Client: The target is a DUF4325 domain-containing protein from Paenibacillaceae, or possibly one domain of it: MGSYTIHVDHINKVINCKVAGSFSAEDGTASIEAYQRTISSFTVSEYDIDIDCTKLRVTKPSLLPMLEGFFLMYKADGFKRIIFRVSNNRIVKMQLNRIALKAELTNLEIIEEELK

The starting minibinder has 69 residues: MTPESRQLWERLLDYFKRQARKNARMAREAKAAGQSRPNRRAVRFHRNARRRALIAVRRFEQFLADDDD

In silico complex, binder last:
């Protein structure tokens, strides 16, 4: 089961997202709805989006287009920067790096964080 | 493909279609605003964003078409 949380910090102009677990298509749909509802009321061009992926598990190959869709969505909305925080999980890092390359993100920073 | 995955692909497809139309409009507005360097930069930016949104449309249309088989 996957989880998604989103919190807007209007003072620092950062949208903080946390994604964890194994996402289903239903989890993806719910996450898109929460994201779109959250950003519907303001302009994100001066905001960073900071996504904590440190507890994200391997995504099923059949759902990799979901990851690509999220990355393309962040790109299309025009954030100032896109920040992914990742664990040292090699397979998850590979999935995120491959999808970021396919989406041709140019304002992306991937930060590996130590677990505990 | 499950019905849940199909719904997700359709939602993303609709999103990218809207983004392509939005960027086409913004490119036209930037071009109409004049020939300044910032305006030319904005036109190029929005035309590129439209192009990438259309690539995403094509990818998700293919995902949906493959499922119909």
């Amino acid at each position: 089961m996957g989880s998604y949380t989103i919190h807007v910090d209007h003072i620092n102009k950062v949208i903080n997202c946390k994604v964890a677990g194994s996402f289903s298509a239903e989890d993806g749909t719910a996450s898109i709805e929460a994201y779109q509802r959250t950003i519907s009321s303001f302009t994100v061009s001066e905001y960073d989006i900071d996504i904590d992926c440190t507890k994200l598990r391997v995504t099923k190959p059949s759902l990799l287009p979901m990851l690509e869709g999220f990355f393309l969505m962040y790109k299309a909305d025009g954030f100032k920067r896109i920040i992914f925080r990742v664990s040292n999980n090699r397979i998850v890092k590979m999935q995120l790096n491959r999808i970021a390359l396919k989406a041709e993100l140019t304002n992306l920073e991937i930060i590996e964080e130590e677990l505990k | 493909m499950t019905p849940e995955s199909r719904q997700l692909w359709e939602r993303l497809l609709d999103y990218f279609k809207r983004q392509a139309r939005k960027n086409a409009r913004m490119a036209r507005e930037a071009k109409a605003a004049g020939q300044s360097r910032p305006n030319r930069r904005a036109v190029r930016f929005h035309r590129n964003a439209r192009r990438r949104a259309l690539i995403a449309v094509r990818r998700f249309e293919q995902f949906l078409a493959d499922d119909d088989d």

Where do they meet?

Consultant: On a mostly helical face of the target. The binder's first helix sets Leu8, Trp9, Leu12 and Phe16 against a nonpolar patch that includes target Ile32, Pro65, Met66 and Leu72, and its second helix adds Phe60 and Phe63. Target Glu33, Glu68 and Asp77 offer charged partners nearby. All structures and outcomes here are computed rather than measured, so real binding may differ.

Client: Does Phe63→Ile make the association less stable?

Consultant: No, it is predicted to become more stable. Both side chains rest on target Pro65, so the contacts don't explain the gain, though the smaller one may fit more easily. Ile63 is carried forward.

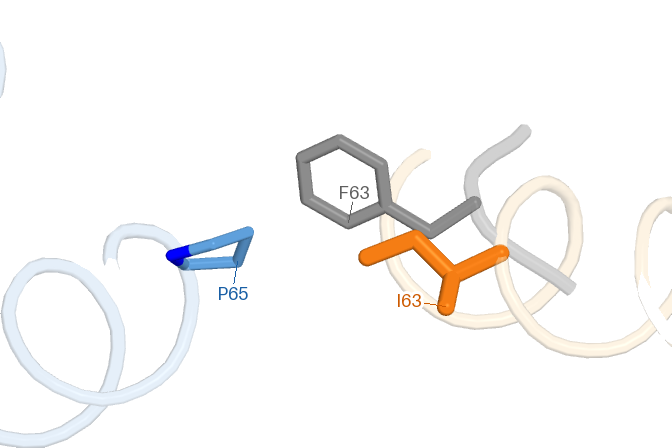
Phe63→Ile beside target Pro65, with the old side chain gray, the new one orange and the target blue. Throughout, dashed lines are the polar contacts of just the one model drawn; the discussion ignores those that don't recur across predictions.

Client: Is the design with Tyr15→His, Arg18→His and Ala56→Met better, worse or tied?

Consultant: Predicted to be worse than the best design so far. His15 keeps the hydrogen bond to target Asp77, while His18 settles against target Gln36 and Met56 against target Leu72. However, binder Trp9 loses target Leu63 and Met66. That may outweigh the new contacts, but no single substitution can be blamed.

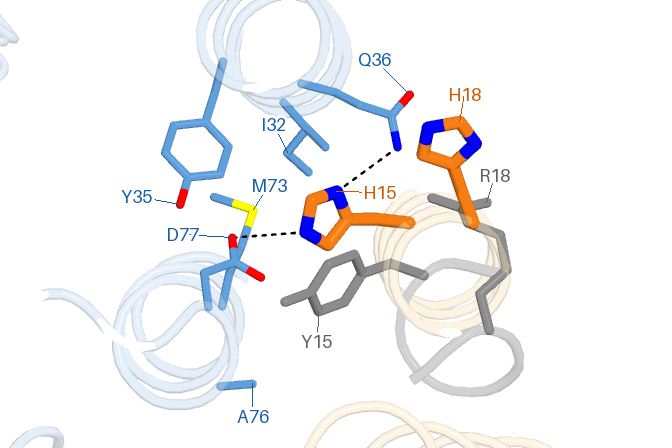
Tyr15→His and Arg18→His near target Tyr35, Gln36, Met73 and Asp77.

Client: Does binding drop with Glu4→Trp?

Consultant: Yes, predicted binding drops. Early in the first helix, tryptophan replaces a like-charge pairing with target Glu26 by a hydrogen bond to it. That looks helpful, so the contacts leave the loss unexplained. Glu4 stays.

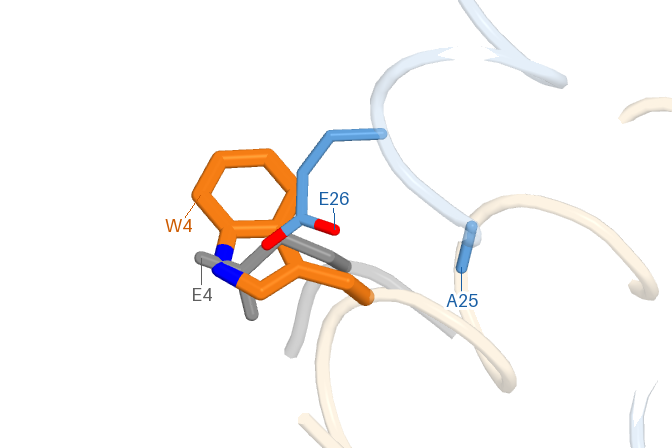
Glu4→Trp beside target Ala25 and Glu26.

Client: Is Phe16→Tyr good or bad for binding?

Consultant: Bad, in the prediction. Phenylalanine lies against target Leu72 and Met73, whereas tyrosine hydrogen-bonds to target Asp77 and the backbone of Met73. The binder shifts, and its Leu8 and Trp9 lose target Ala25 and Leu63, respectively. The new bonds may not repay that rearrangement, and this design is set aside.

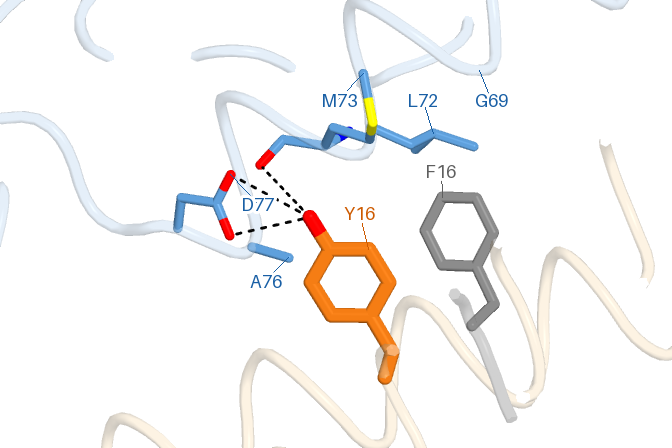
Phe16→Tyr among target Leu72, Met73, Ala76 and Asp77.

Client: True or false: Ser5→Val together with Phe16→Tyr favors binding over the best design so far.

Consultant: True, as modelled. Ser5 only grazes target Ala25, but Val5 meets target Pro65 and Met66. The binder again shifts and Tyr16 makes the same hydrogen bonds, while Trp9 now bonds to the backbone of target Pro65. Valine is the only difference from the previous design, so its nonpolar contact plausibly supports the shifted position. Both substitutions are kept.

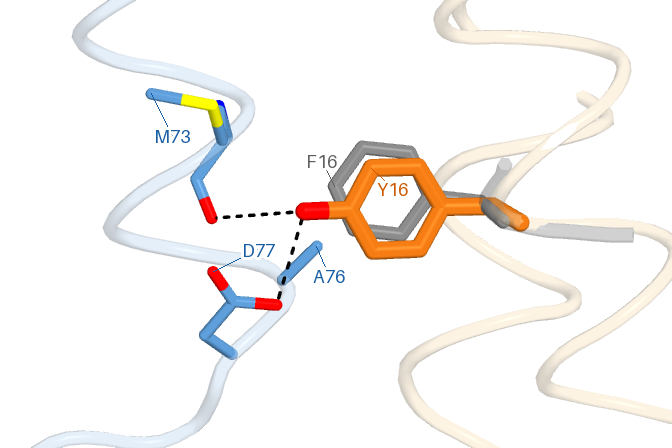
Phe16→Tyr near target Met73, Ala76 and Asp77, with the old binder laid onto the new pose.

Client: Does Phe60→Ile destabilize the association?

Consultant: No, the computed association is more stable. This second-helix position touches target Leu72 either way. A compact branched side chain may suit the space better than a ring, but the contacts don't settle it. Ile60 is kept.

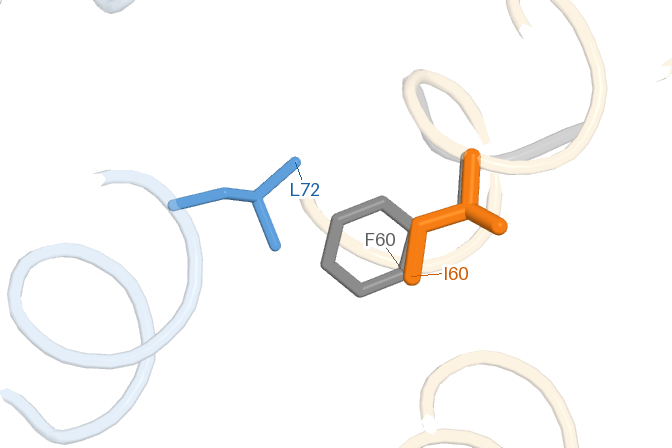
Phe60→Ile beside target Leu72.

Client: How would you tag Tyr15→Gln: better, worse or tie?

Consultant: Far worse, by prediction. Tyr15 leans on target Gln36, and with glutamine the binder cannot be placed reliably. The broad ring may supply important packing, though there are no trustworthy new contacts to compare. Tyr15 stays.

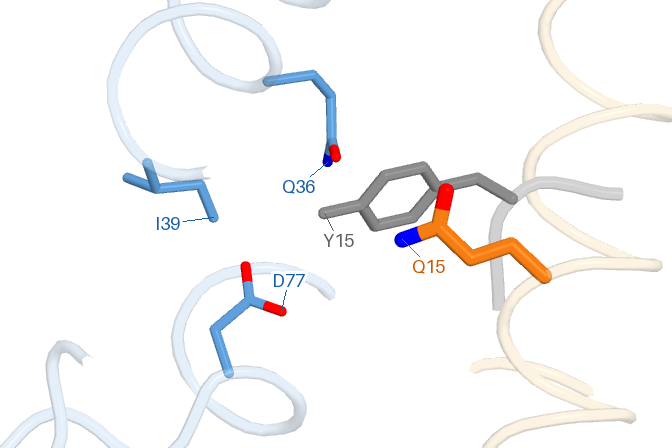
Tyr15→Gln with target Gln36, Ile39 and Asp77.

Client: Judge Tyr15→Lys with Arg52→Gln: does binding drop?

Consultant: Yes, it is expected to drop sharply. Lys15 hydrogen-bonds to target Gln36 and forms a salt bridge with target Asp77. On the second helix, Gln52 touches target Lys75 but gives up arginine's hydrogen bond to the target Ala76 backbone and its contact with target Gly78. Losing the ring, arginine's reach or both could be responsible. Neither substitution is kept.

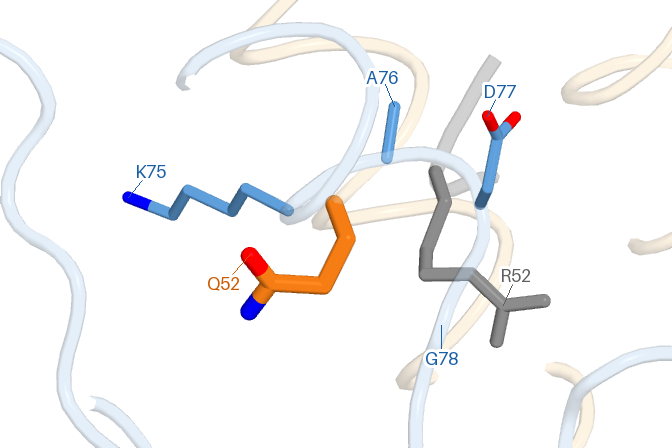
Arg52→Gln beside target Lys75, Ala76, Asp77 and Gly78.

Client: Good or bad for binding: Leu8→Ala?

Consultant: Very bad, according to the prediction. Leu8 spans target Ile32 and Met66, and the alanine design has no dependable bound arrangement. A methyl group is probably too short to bridge those nonpolar side chains, so Leu8 remains.

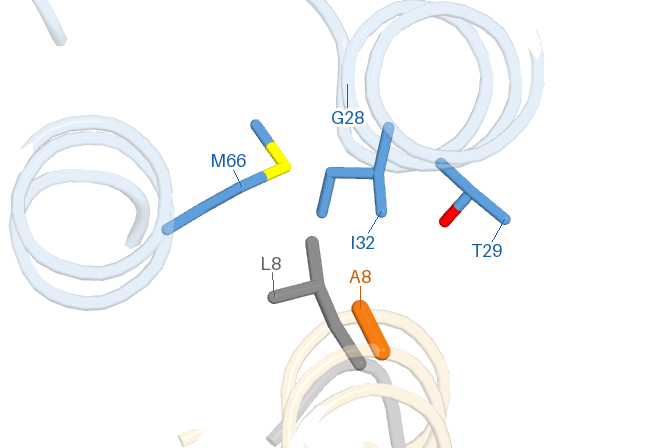
Leu8→Ala among target Gly28, Thr29, Ile32 and Met66.

Client: True or false: Tyr16→His favors binding.

Consultant: False; it is predicted to disfavor binding strongly. Tyrosine's hydrogen bonds to target Met73 and Asp77 disappear, and histidine only brushes target Leu72, Met73 and Ala76. The shorter side chain apparently cannot reach the same partners. Tyr16 stays.

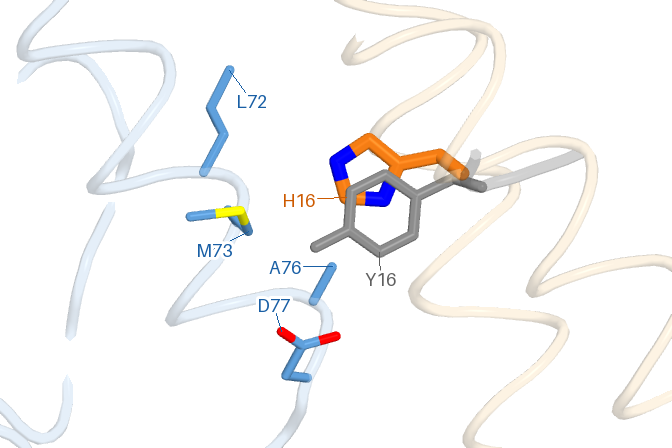
Tyr16→His near target Leu72, Met73, Ala76 and Asp77.

Client: Do Glu4→Gly, Ala56→Leu and Asp69→Gln together make the association less stable?

Consultant: No, modelled stability rises. Ala56 scarcely reaches target Leu72 and Ala76, whereas leucine sits against both, although binder Ile60 loses its contact with that Leu72. Binder position 4 skims target Ala25 either way, and position 69, at the binder's tail, has no lasting partner. Leu56 is the likeliest contributor, but no design isolates it. All three are carried forward.

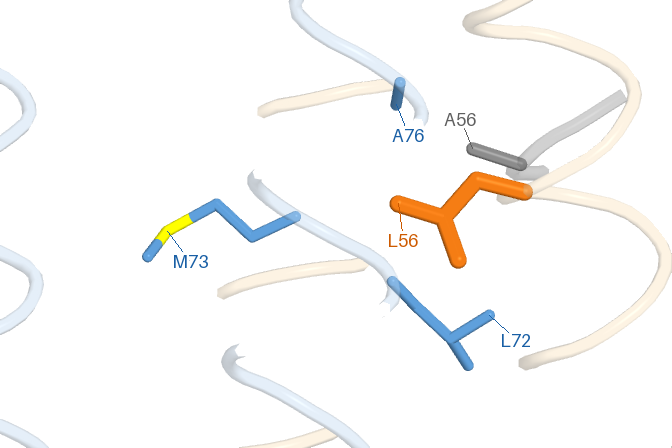
Ala56→Leu beside target Leu72, Met73 and Ala76.

Client: Better, worse or tie for Ile63→Val?

Consultant: A predicted tie. By now Ile63 only grazes target Glu68, and valine makes no steady contact, so trimming this peripheral side chain seems to cost little. The best design so far keeps Ile63.

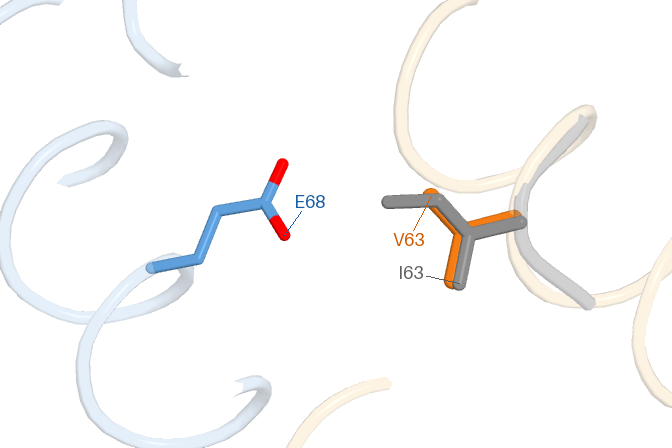
Ile63→Val near target Glu68.

Client: Does binding fall with Leu12→Gln and Phe45→Leu?

Consultant: No, computed binding holds about steady. Gln12 retains target Ile32, loses target Gly69 and adds a hydrogen bond to target Gln36. On the second helix, Phe45 rests on target Thr43, while Leu45 just brushes target Ser45. New polar contacts, including a salt bridge from binder Arg41 to target Glu46, may offset lost packing. Neither substitution is adopted.

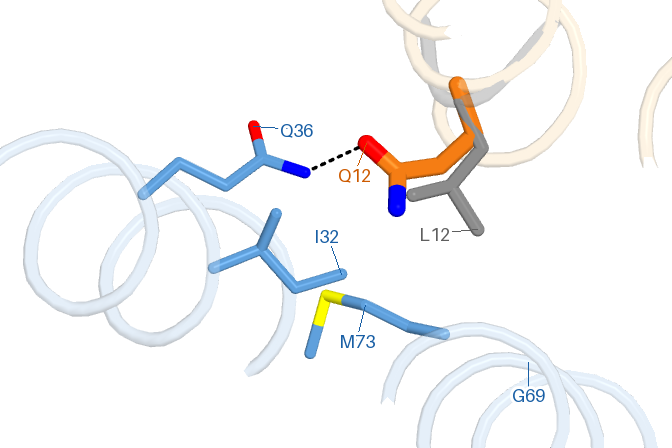
Leu12→Gln among target Ile32, Gln36, Gly69 and Met73.

Client: Is Arg59→Lys good or bad?

Consultant: Neither, as predicted. Arg59, on the second helix, forms a salt bridge with target Glu68 and a hydrogen bond to the target Lys102 backbone. Lysine loses both and approaches the like-charged target Lys75, yet still touches target Leu72. The contacts don't explain why this costs so little. Arg59 stays.

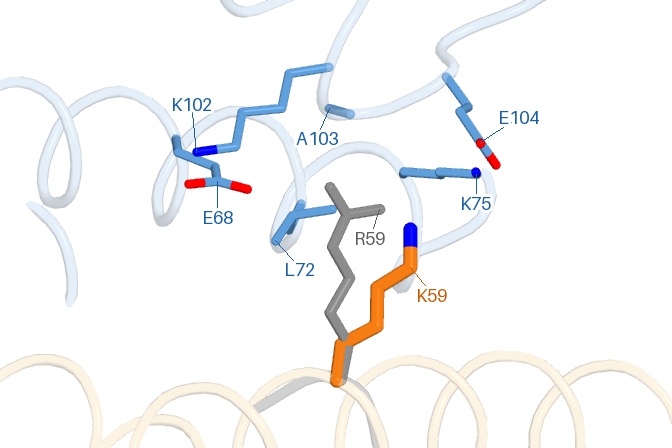
Arg59→Lys near target Glu68, Leu72, Lys75 and Lys102.

Client: True or false: Gly4→Ile with Leu12→His favors binding.

Consultant: False; expected binding is far worse. Beforehand, Gly4 hardly meets target Ala25, and Leu12 lies on target Ile32 and Gly69. Afterward, no reliable placement emerges. A rigid polar ring may fit poorly at position 12, but isoleucine could also be at fault. Both are dropped.

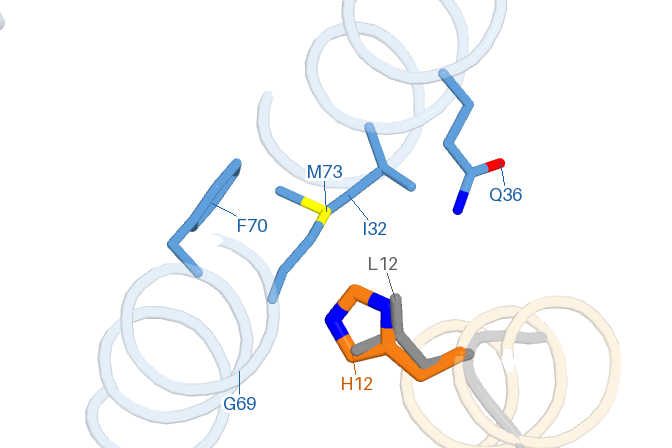
Leu12→His with target Ile32, Gln36, Gly69, Phe70 and Met73.

Client: Does Arg11→Met make the association less stable?

Consultant: No, predicted stability is about the same. On the first helix, Arg11 touches target Thr29 and forms a salt bridge with target Glu33. Methionine lies against both and adds target Ile32, perhaps trading charge attraction for packing. Arg11 is retained.

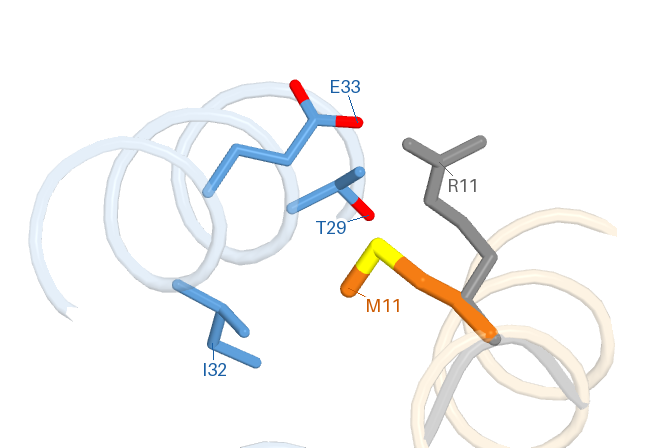
Arg11→Met beside target Thr29, Ile32 and Glu33.

Client: Which design is best overall?

Consultant: The one carrying Glu4→Gly, Ser5→Val, Phe16→Tyr, Ala56→Leu, Phe60→Ile, Phe63→Ile and Asp69→Gln. Its interface is confidently modelled, and its predicted binding is far better than the starting design's: MTPGVRQLWERLLDYYKRQARKNARMAREAKAAGQSRPNRRAVRFHRNARRRALILVRRIEQILADDDQ

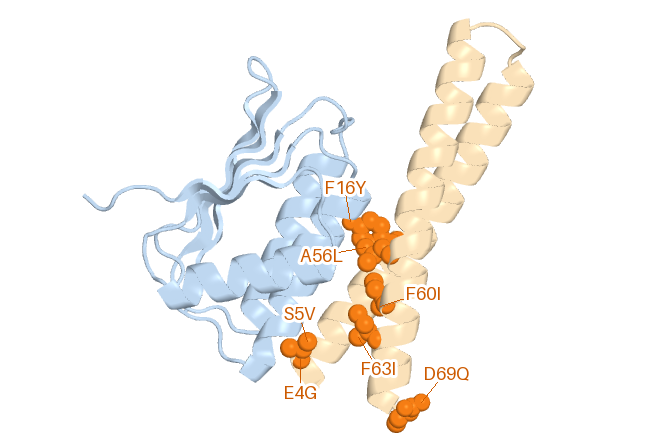
The whole final complex, with the target pale blue, the binder pale orange and side chains that differ from the start as orange spheres.

Client: What does this target want from a binder?

Consultant: The predictions favor a first helix with a nonpolar face: Val5 on target Pro65, Leu8 across target Ile32 and Met66, and Trp9, never varied here, between target Pro65 and Leu72. They also favor Tyr15 against target Gln36 and, when Val5 accompanies it, Tyr16 reaching target Asp77 and the Met73 backbone.

On the second helix, they prefer isoleucine to phenylalanine at 60 and 63. Leu56 covers target Leu72 and Ala76, and Arg52 bonds to the target backbone, though neither is assessed alone. Binder positions 11, 59 and 63 tolerate methionine, lysine and valine, respectively, and Gln12 is tolerated alongside Leu45.

The predictions argue against alanine at binder position 8, tryptophan at 4, Ile4 paired with His12, and swapping either tyrosine for the polar or charged residues tried. An added hydrogen bond or salt bridge is no guarantee of better predicted binding, especially when nonpolar packing is lost elsewhere.